User: A phenylalanine on one helix of my target, an ISL3 family transposase from Thiolapillus sp., is ringed by side chains from an 86-residue minibinder. How are the two chains arranged?

Target: MGLNWHQVDAIKARAVERGLARRQATKIDYLGIDEKQFRSGHDYVSNLYDLTGGRVLDIVEGRTENDCKQLIEQALTSEQRAQVTAVALDMWQAYANAVSQALPKADIVHDRFHLSQHLNDAVDSVRRAENKALNKIGDNRLKGSRYCWLANEENIDKKRAEQFDVLKTSDLKVARAWAIKEMFRGFWDYRYAG

Starting binder: DDDDDDRGDVEALLRRLERKLKEFVRAVAKGDDADADFVMMQIFMLVFEIIARLDYSDEDALDRLLNMLERAMEELIEAEEARRRQ

Predicted complex (target, then binder):
């Protein structure tokens, strides 16, 4: 990226103004942090993204642990920081230390191996809510099915697969959430399996 | 940017997911693995949020999401094969 320093200053000033105008009312569950280098040498910025809202929150010059901690603390109120569930990091350990200090409840998402666990958590959340609703009307069809929803489809043995097939092809909310997870897992596995 | 004042609803998430899937395929096609990996993590967070918030009785939203993922998969395969021929 071939930005000159004056353009970087102007971008920084506009980002700070926008961040201040929106900071107080916005619930932010997911953050992203990346580093950009301008030209060769020593010109770095750290960018903070609201992945929930899809916008840049703030930018600081630098890439150290302290720069990243300052970025998070100046961009978010303490209440917003307490609400952050996960942080996607572009890179290495220095940002992870800052995130752990500034966002102690947030999960750091940079390990491709653990991404499927997060999708399984979302499906399990849907399963728990739907099972509770079904139980209230005397329907226990989801009893004992948790393993099947969270397993990779190809690992379910034949005996369980026939019983699960009725559930996974139904109009249940968990069946639809599961289909989305399995499609995305296929997308991920194609790119990153090895 | 603030041109989508959608208040964080699922439609905004789906539009952003579609844009990020296109960004991902473009990064793969260019061989920019670092950018592709970062965009993929943004995609993961969107999919996680969509699964948590989606109205599963809304058949149009479900169809759009599944079609979007399927098309992205087709384009990814094509981008990877084109790169390997180089």

Expert: That is target F187. The binder rests mainly its third and fourth helices on a hydrophobic surface running from target I180 to Y192, with L115, H118 and L119 alongside. All structures and binding outcomes here are computed estimates, and none has been measured. Each design is compared with the incumbent, the best so far.

User: Might the design with M40→L and L76→Y be expected to bind more poorly?

Expert: Yes, poorer binding is expected, so the start remains the incumbent. Binder M40 lies against target F184, F187, W188 and Y192, whereas leucine keeps only Y192. Y76 retains target F187 and Y190 and adds R191. The shorter, branched leucine may fill the aromatic cluster less well, though the mutations are not separated.

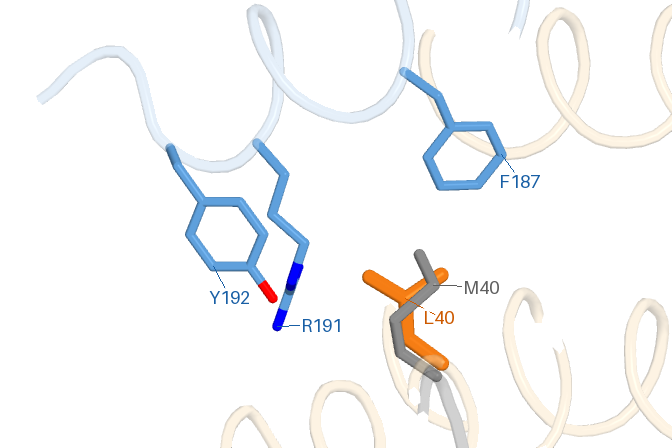
M40→L near target F187, R191 and Y192, with the old binder laid onto the new pose, the old side chain gray, the new orange and target residues blue. Here and below, any dashes link polar atoms that lie close in one sampled model; only those that persist from model to model count as bonds in the text.

User: What would you expect from A34→R with L69→M?

Expert: Expect much weaker binding, and the pair is dropped. Binder A34 has no steady target contact, while L69 rests on target M183. The variant has no reliable predicted placement, so its contacts cannot explain the loss.

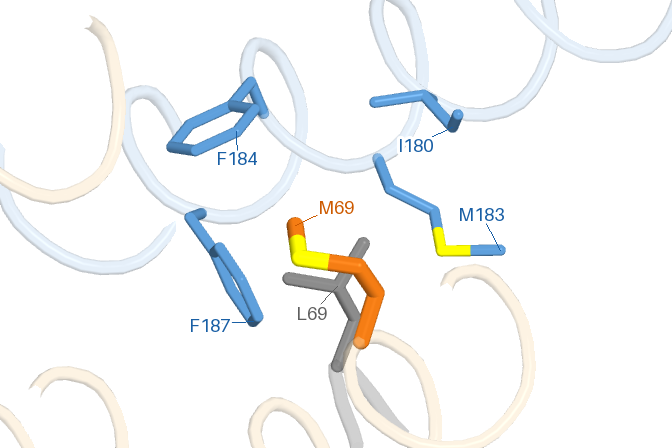
L69→M with target I180, M183, F184 and F187.

User: Is R16→A with E49→W enhancing, neutral or detrimental?

Expert: Strongly detrimental, by prediction, so the incumbent stays. Neither original residue touches the target consistently, and the variant cannot be placed with confidence. Removing these charges might disturb the binder itself, but that is conjecture.

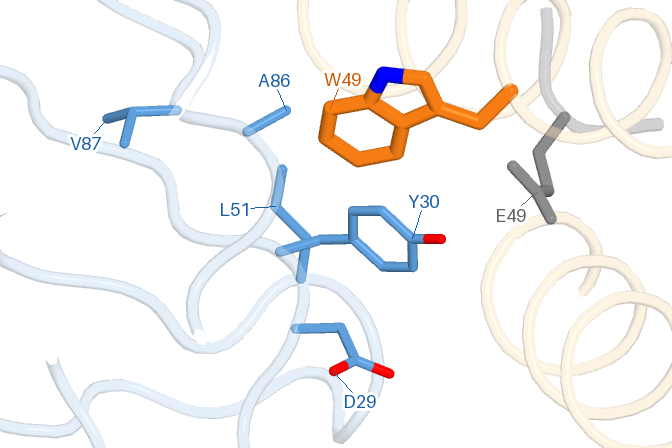
E49→W with target D29, Y30, L51, A86 and V87.

User: Say whether L76→F with E80→V raises binding.

Expert: It doesn't; it lowers predicted binding, and the pair is set aside. Binder L76 touches target F187 and Y190, but phenylalanine keeps only F187. V80 stays on target Y190 while giving up the glutamate's salt bridge to R191. The whole binder shifts, perhaps to accommodate the rigid ring, and binder L21 loses target F187.

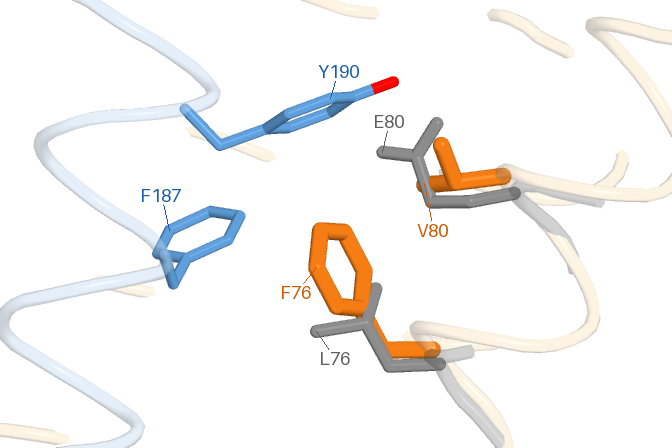
L76→F and E80→V with target F187 and Y190, the old binder laid onto the new pose.

User: Real talk, what's the news on A36→L with L46→I?

Expert: Bad news: modelled binding suffers badly, and neither is kept. Binder A36 only grazes target R191 and Y192, and L46 has no steady contact. Crowding or altered helix packing is possible, but no trustworthy pose emerges to show a cause.

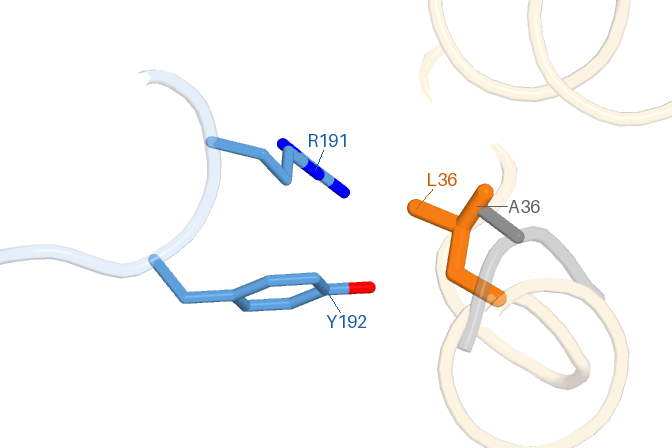
A36→L with target R191 and Y192, the variant laid onto the earlier design's pose.

User: Might F48→L with E80→V be expected to bind more poorly?

Expert: No; it should bind better, and it becomes the incumbent. Binder F48 touches target H118 and A122, while leucine touches H118 and L119, plausibly a snugger fit against that helix. V80 keeps target Y190 without the R191 salt bridge, and a repulsive approach between binder R83 and target R191 disappears. E80→V also appears in a weaker design, which points toward L48 without isolating it.

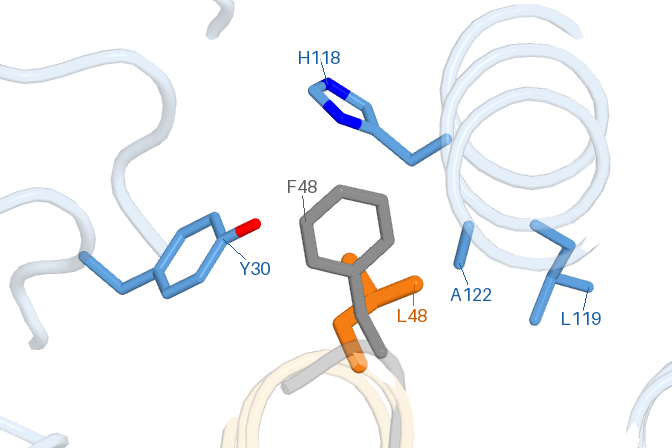
F48→L with target Y30, H118, L119 and A122.

User: What would you expect if A12→G and L66→M were applied next?

Expert: Expect stronger binding, probably, and both carry forward into a new incumbent. Binder L66 lies on target A179 and I180; methionine keeps them and also reaches M183. Position 12 has no steady contact before or after. The longer, flexible side chain covering more hydrophobic surface is the likelier explanation, although the mutations come together.

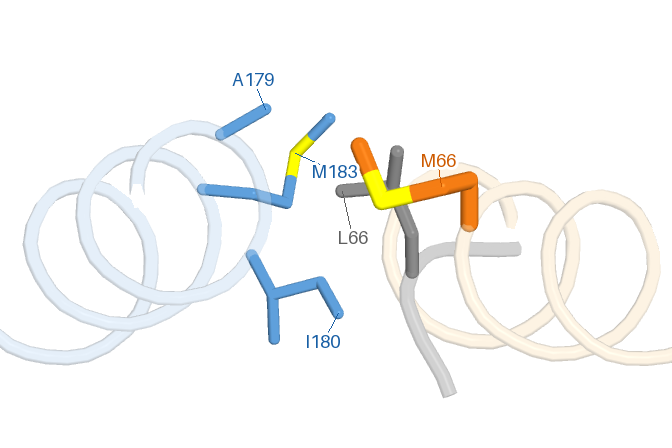
L66→M with target A179, I180 and M183.

User: How would you classify M41→F with L76→Y?

Expert: Neutral in the prediction, so the incumbent holds. Binder M41 touches target A88 and W188, and phenylalanine trades W188 for V109. Y76 keeps target F187 and Y190 and adds R191, hydrogen bonding to its backbone. Meanwhile binder E70 loses target M183 and binder A72 loses F187, so gains and losses may cancel. Tyrosine seems tolerable here, making M40→L the likelier culprit earlier.

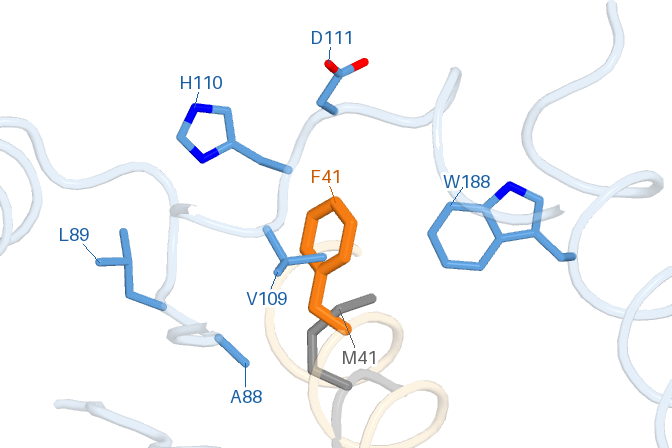
M41→F with target A88, L89, V109, H110, D111 and W188.

User: Say whether Y56→Q with L76→I raises binding.

Expert: It doesn't; predicted binding falls sharply, and the pair is discarded. Binder Y56, in the loop between the third and fourth helices, nestles against target V126, K173, R176 and A177, with a backbone hydrogen bond to R176. Glutamine holds none of them, and I76 loses target Y190. Binder L54 moves onto target V126 and A177, apparently without compensating. Either mutation could contribute.

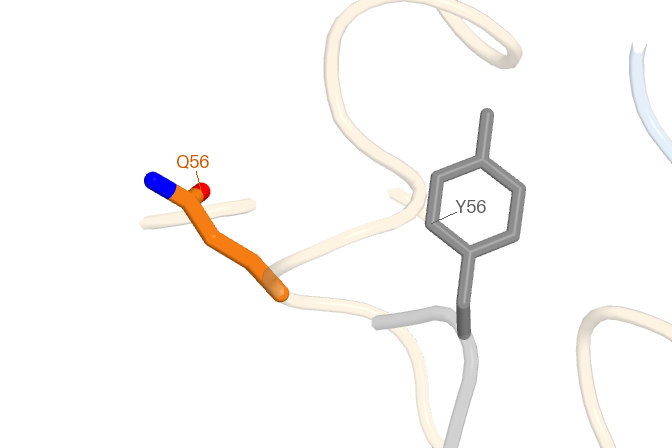
Y56→Q with the old binder laid onto the new pose and no target residue close enough to draw.

User: Real talk, how does Y56→R with V80→A fare?

Expert: Modelled binding suffers, so the incumbent stays. Arginine makes no steady contact where tyrosine was seated, and its charge probably suits target K173 and R176 poorly. Binder L62 also loses target I180. A80 still touches target Y190, so suspicion falls mainly on the missing ring.

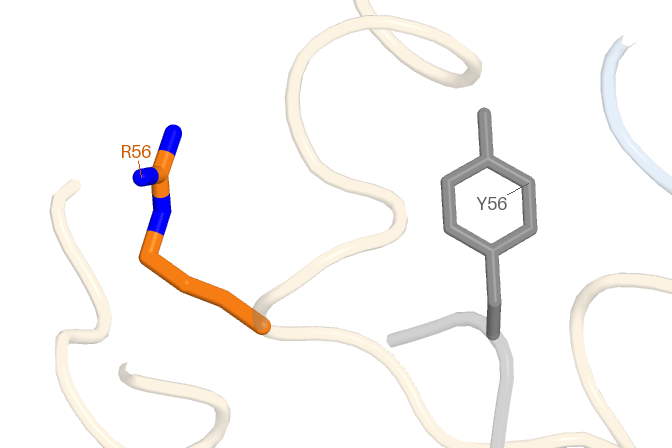
Y56→R with the old binder laid onto the new pose and no target residue near enough to show.

User: Might D3→G with D6→E be expected to bind more poorly?

Expert: No; binding should be similar, and neither is adopted. Both positions lie in the binder's first helix and make no steady target contact in either form, which fits the flat result.

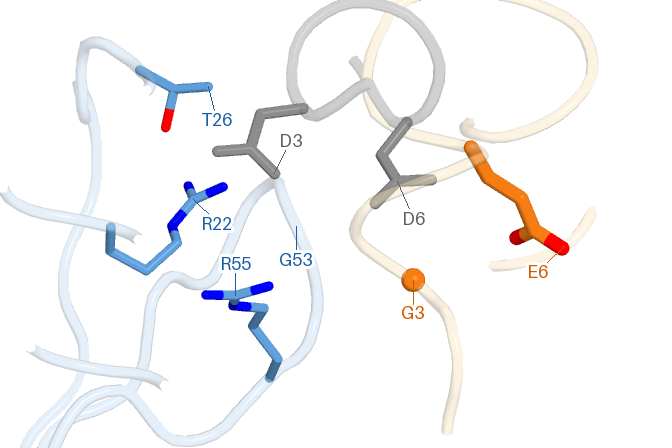
D3→G and D6→E with target R22, T26, G53 and R55.

User: What would you expect from Y56→D with S57→E?

Expert: Expect far weaker binding, and the incumbent stands. Aspartate forms a salt bridge with target K173 but gives up the tyrosine's packing and the backbone hydrogen bond. Binder S57 brushes target R176, while glutamate has no steady contact. Complementary charge appears to be a poor substitute for a ring lying against valine, alanine and the hydrocarbon stems of lysine and arginine.

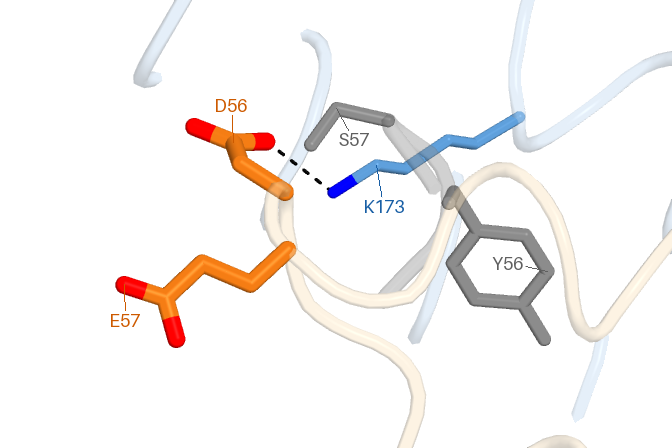
Y56→D and S57→E with target K173, the old binder laid onto the new pose.

User: Classify F24→W with L62→Y: enhancing, neutral or detrimental?

Expert: Neutral, as computed, so neither is kept. Binder W24 touches target F187 and R191 just as phenylalanine does, and Y62 matches leucine on target R176 and I180. Contacts elsewhere come and go, with binder M45 gaining target A88 and binder M66 losing M183. The larger rings seem to fit without adding anything overall.

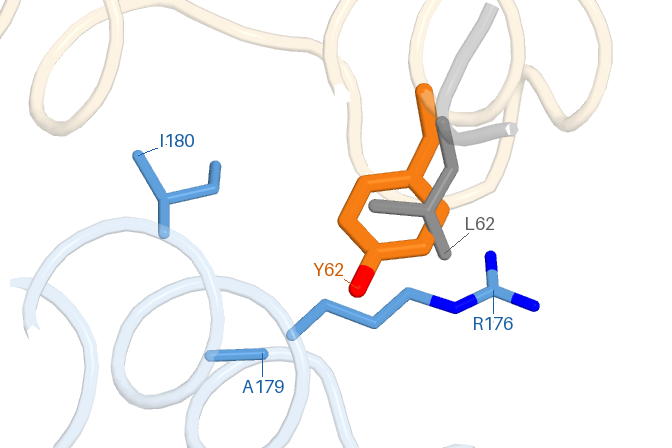
L62→Y with target R176, A179 and I180.

User: Say whether R7→T with A34→N raises binding.

Expert: It doesn't; predicted binding is flat, and the incumbent remains. Binder R7 hydrogen bonds to the backbone of target K27, forms a salt bridge with D29 and rests on T52. Threonine merely skims T52, and position 34 has no steady contact either way. These polar links at the rim may be worth little, since water competes for them.

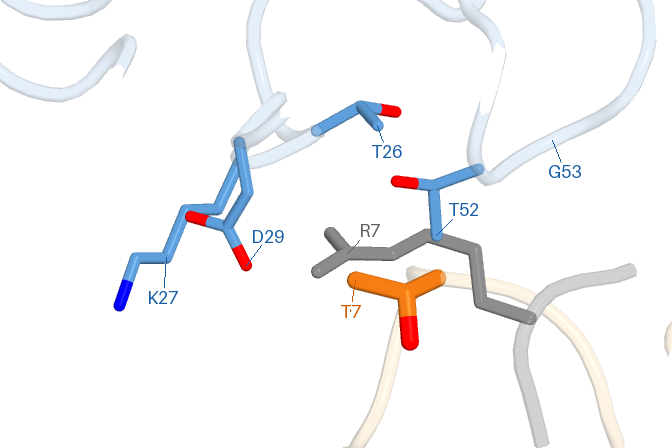
R7→T with target T26, K27, D29, T52 and G53.

User: Real talk, where does L48→Y with E81→L land?

Expert: Binding is predicted to suffer, so the pair is dropped. Tyrosine trades target L119 for A122, recreating the contacts of the original phenylalanine, and binder F44 loses target H118. Position 81 has no steady contact before or after. Both aromatic residues at 48 thus appear in designs weaker than their leucine counterparts, suggesting that a ring fits this spot less well.

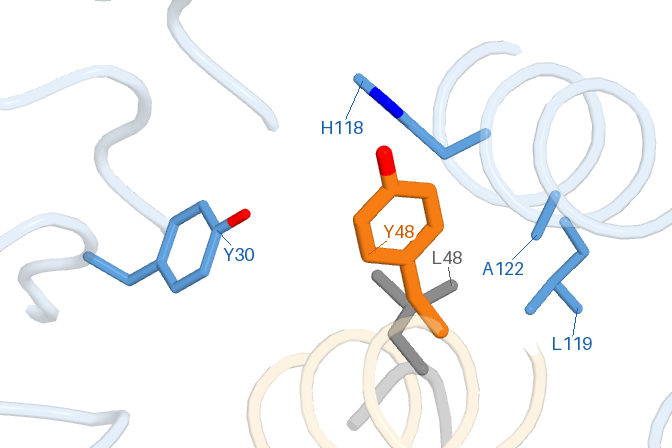
L48→Y with target Y30, H118, L119 and A122.

User: Which design is best overall?

Expert: The one carrying A12→G, F48→L, L66→M and E80→V. It is predicted to bind far better than the start, with a confidently modelled interface.

Final binder: DDDDDDRGDVEGLLRRLERKLKEFVRAVAKGDDADADFVMMQIFMLVLEIIARLDYSDEDALDRLMNMLERAMEELIEAVEARRRQ

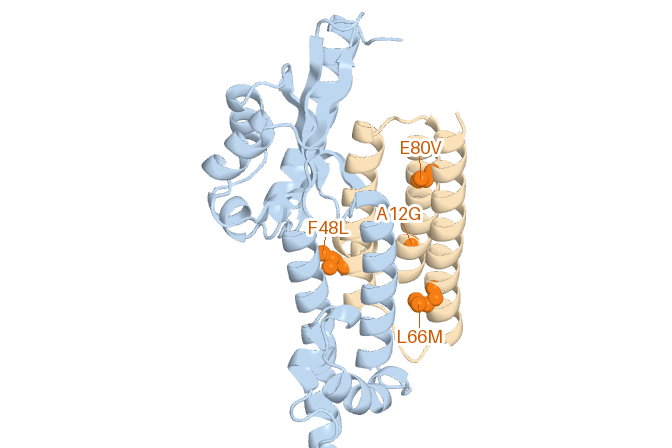
The whole final complex, with the target pale blue, the binder pale orange and side chains that differ from the start as orange spheres.

User: What does this target want from a binder?

Expert: The predictions favor a continuous hydrophobic face with side chains of well-matched shape. Binder M40 spans the target's aromatic cluster of F184, F187, W188 and Y192, while binder F24, M73 and L76 gather around target F187. Binder F44 and L48 cover target H118 and L119, with leucine favored over a ring at 48. Flexible methionine at 66 reaches across target A179, I180 and M183, and valine suffices at 80 beside target Y190. In the loop, the predictions favor tyrosine at 56 against target V126, K173, R176 and A177.

Binder D33 and D37 pair with target R191, and binder E59 with target R176, though none is varied here. The salt bridges from binder positions 7 and 80 appear dispensable.

The predictions argue against glutamine or charged replacements for Y56, leucine at 40, and phenylalanine or isoleucine at 76, bearing in mind that every mutation comes paired with another. Larger rings at 24, 41 and 62 bring no expected gain. Positions with little target contact also call for care, since the design changing 16 and 49 and the one changing 36 and 46 each lose a dependable predicted pose.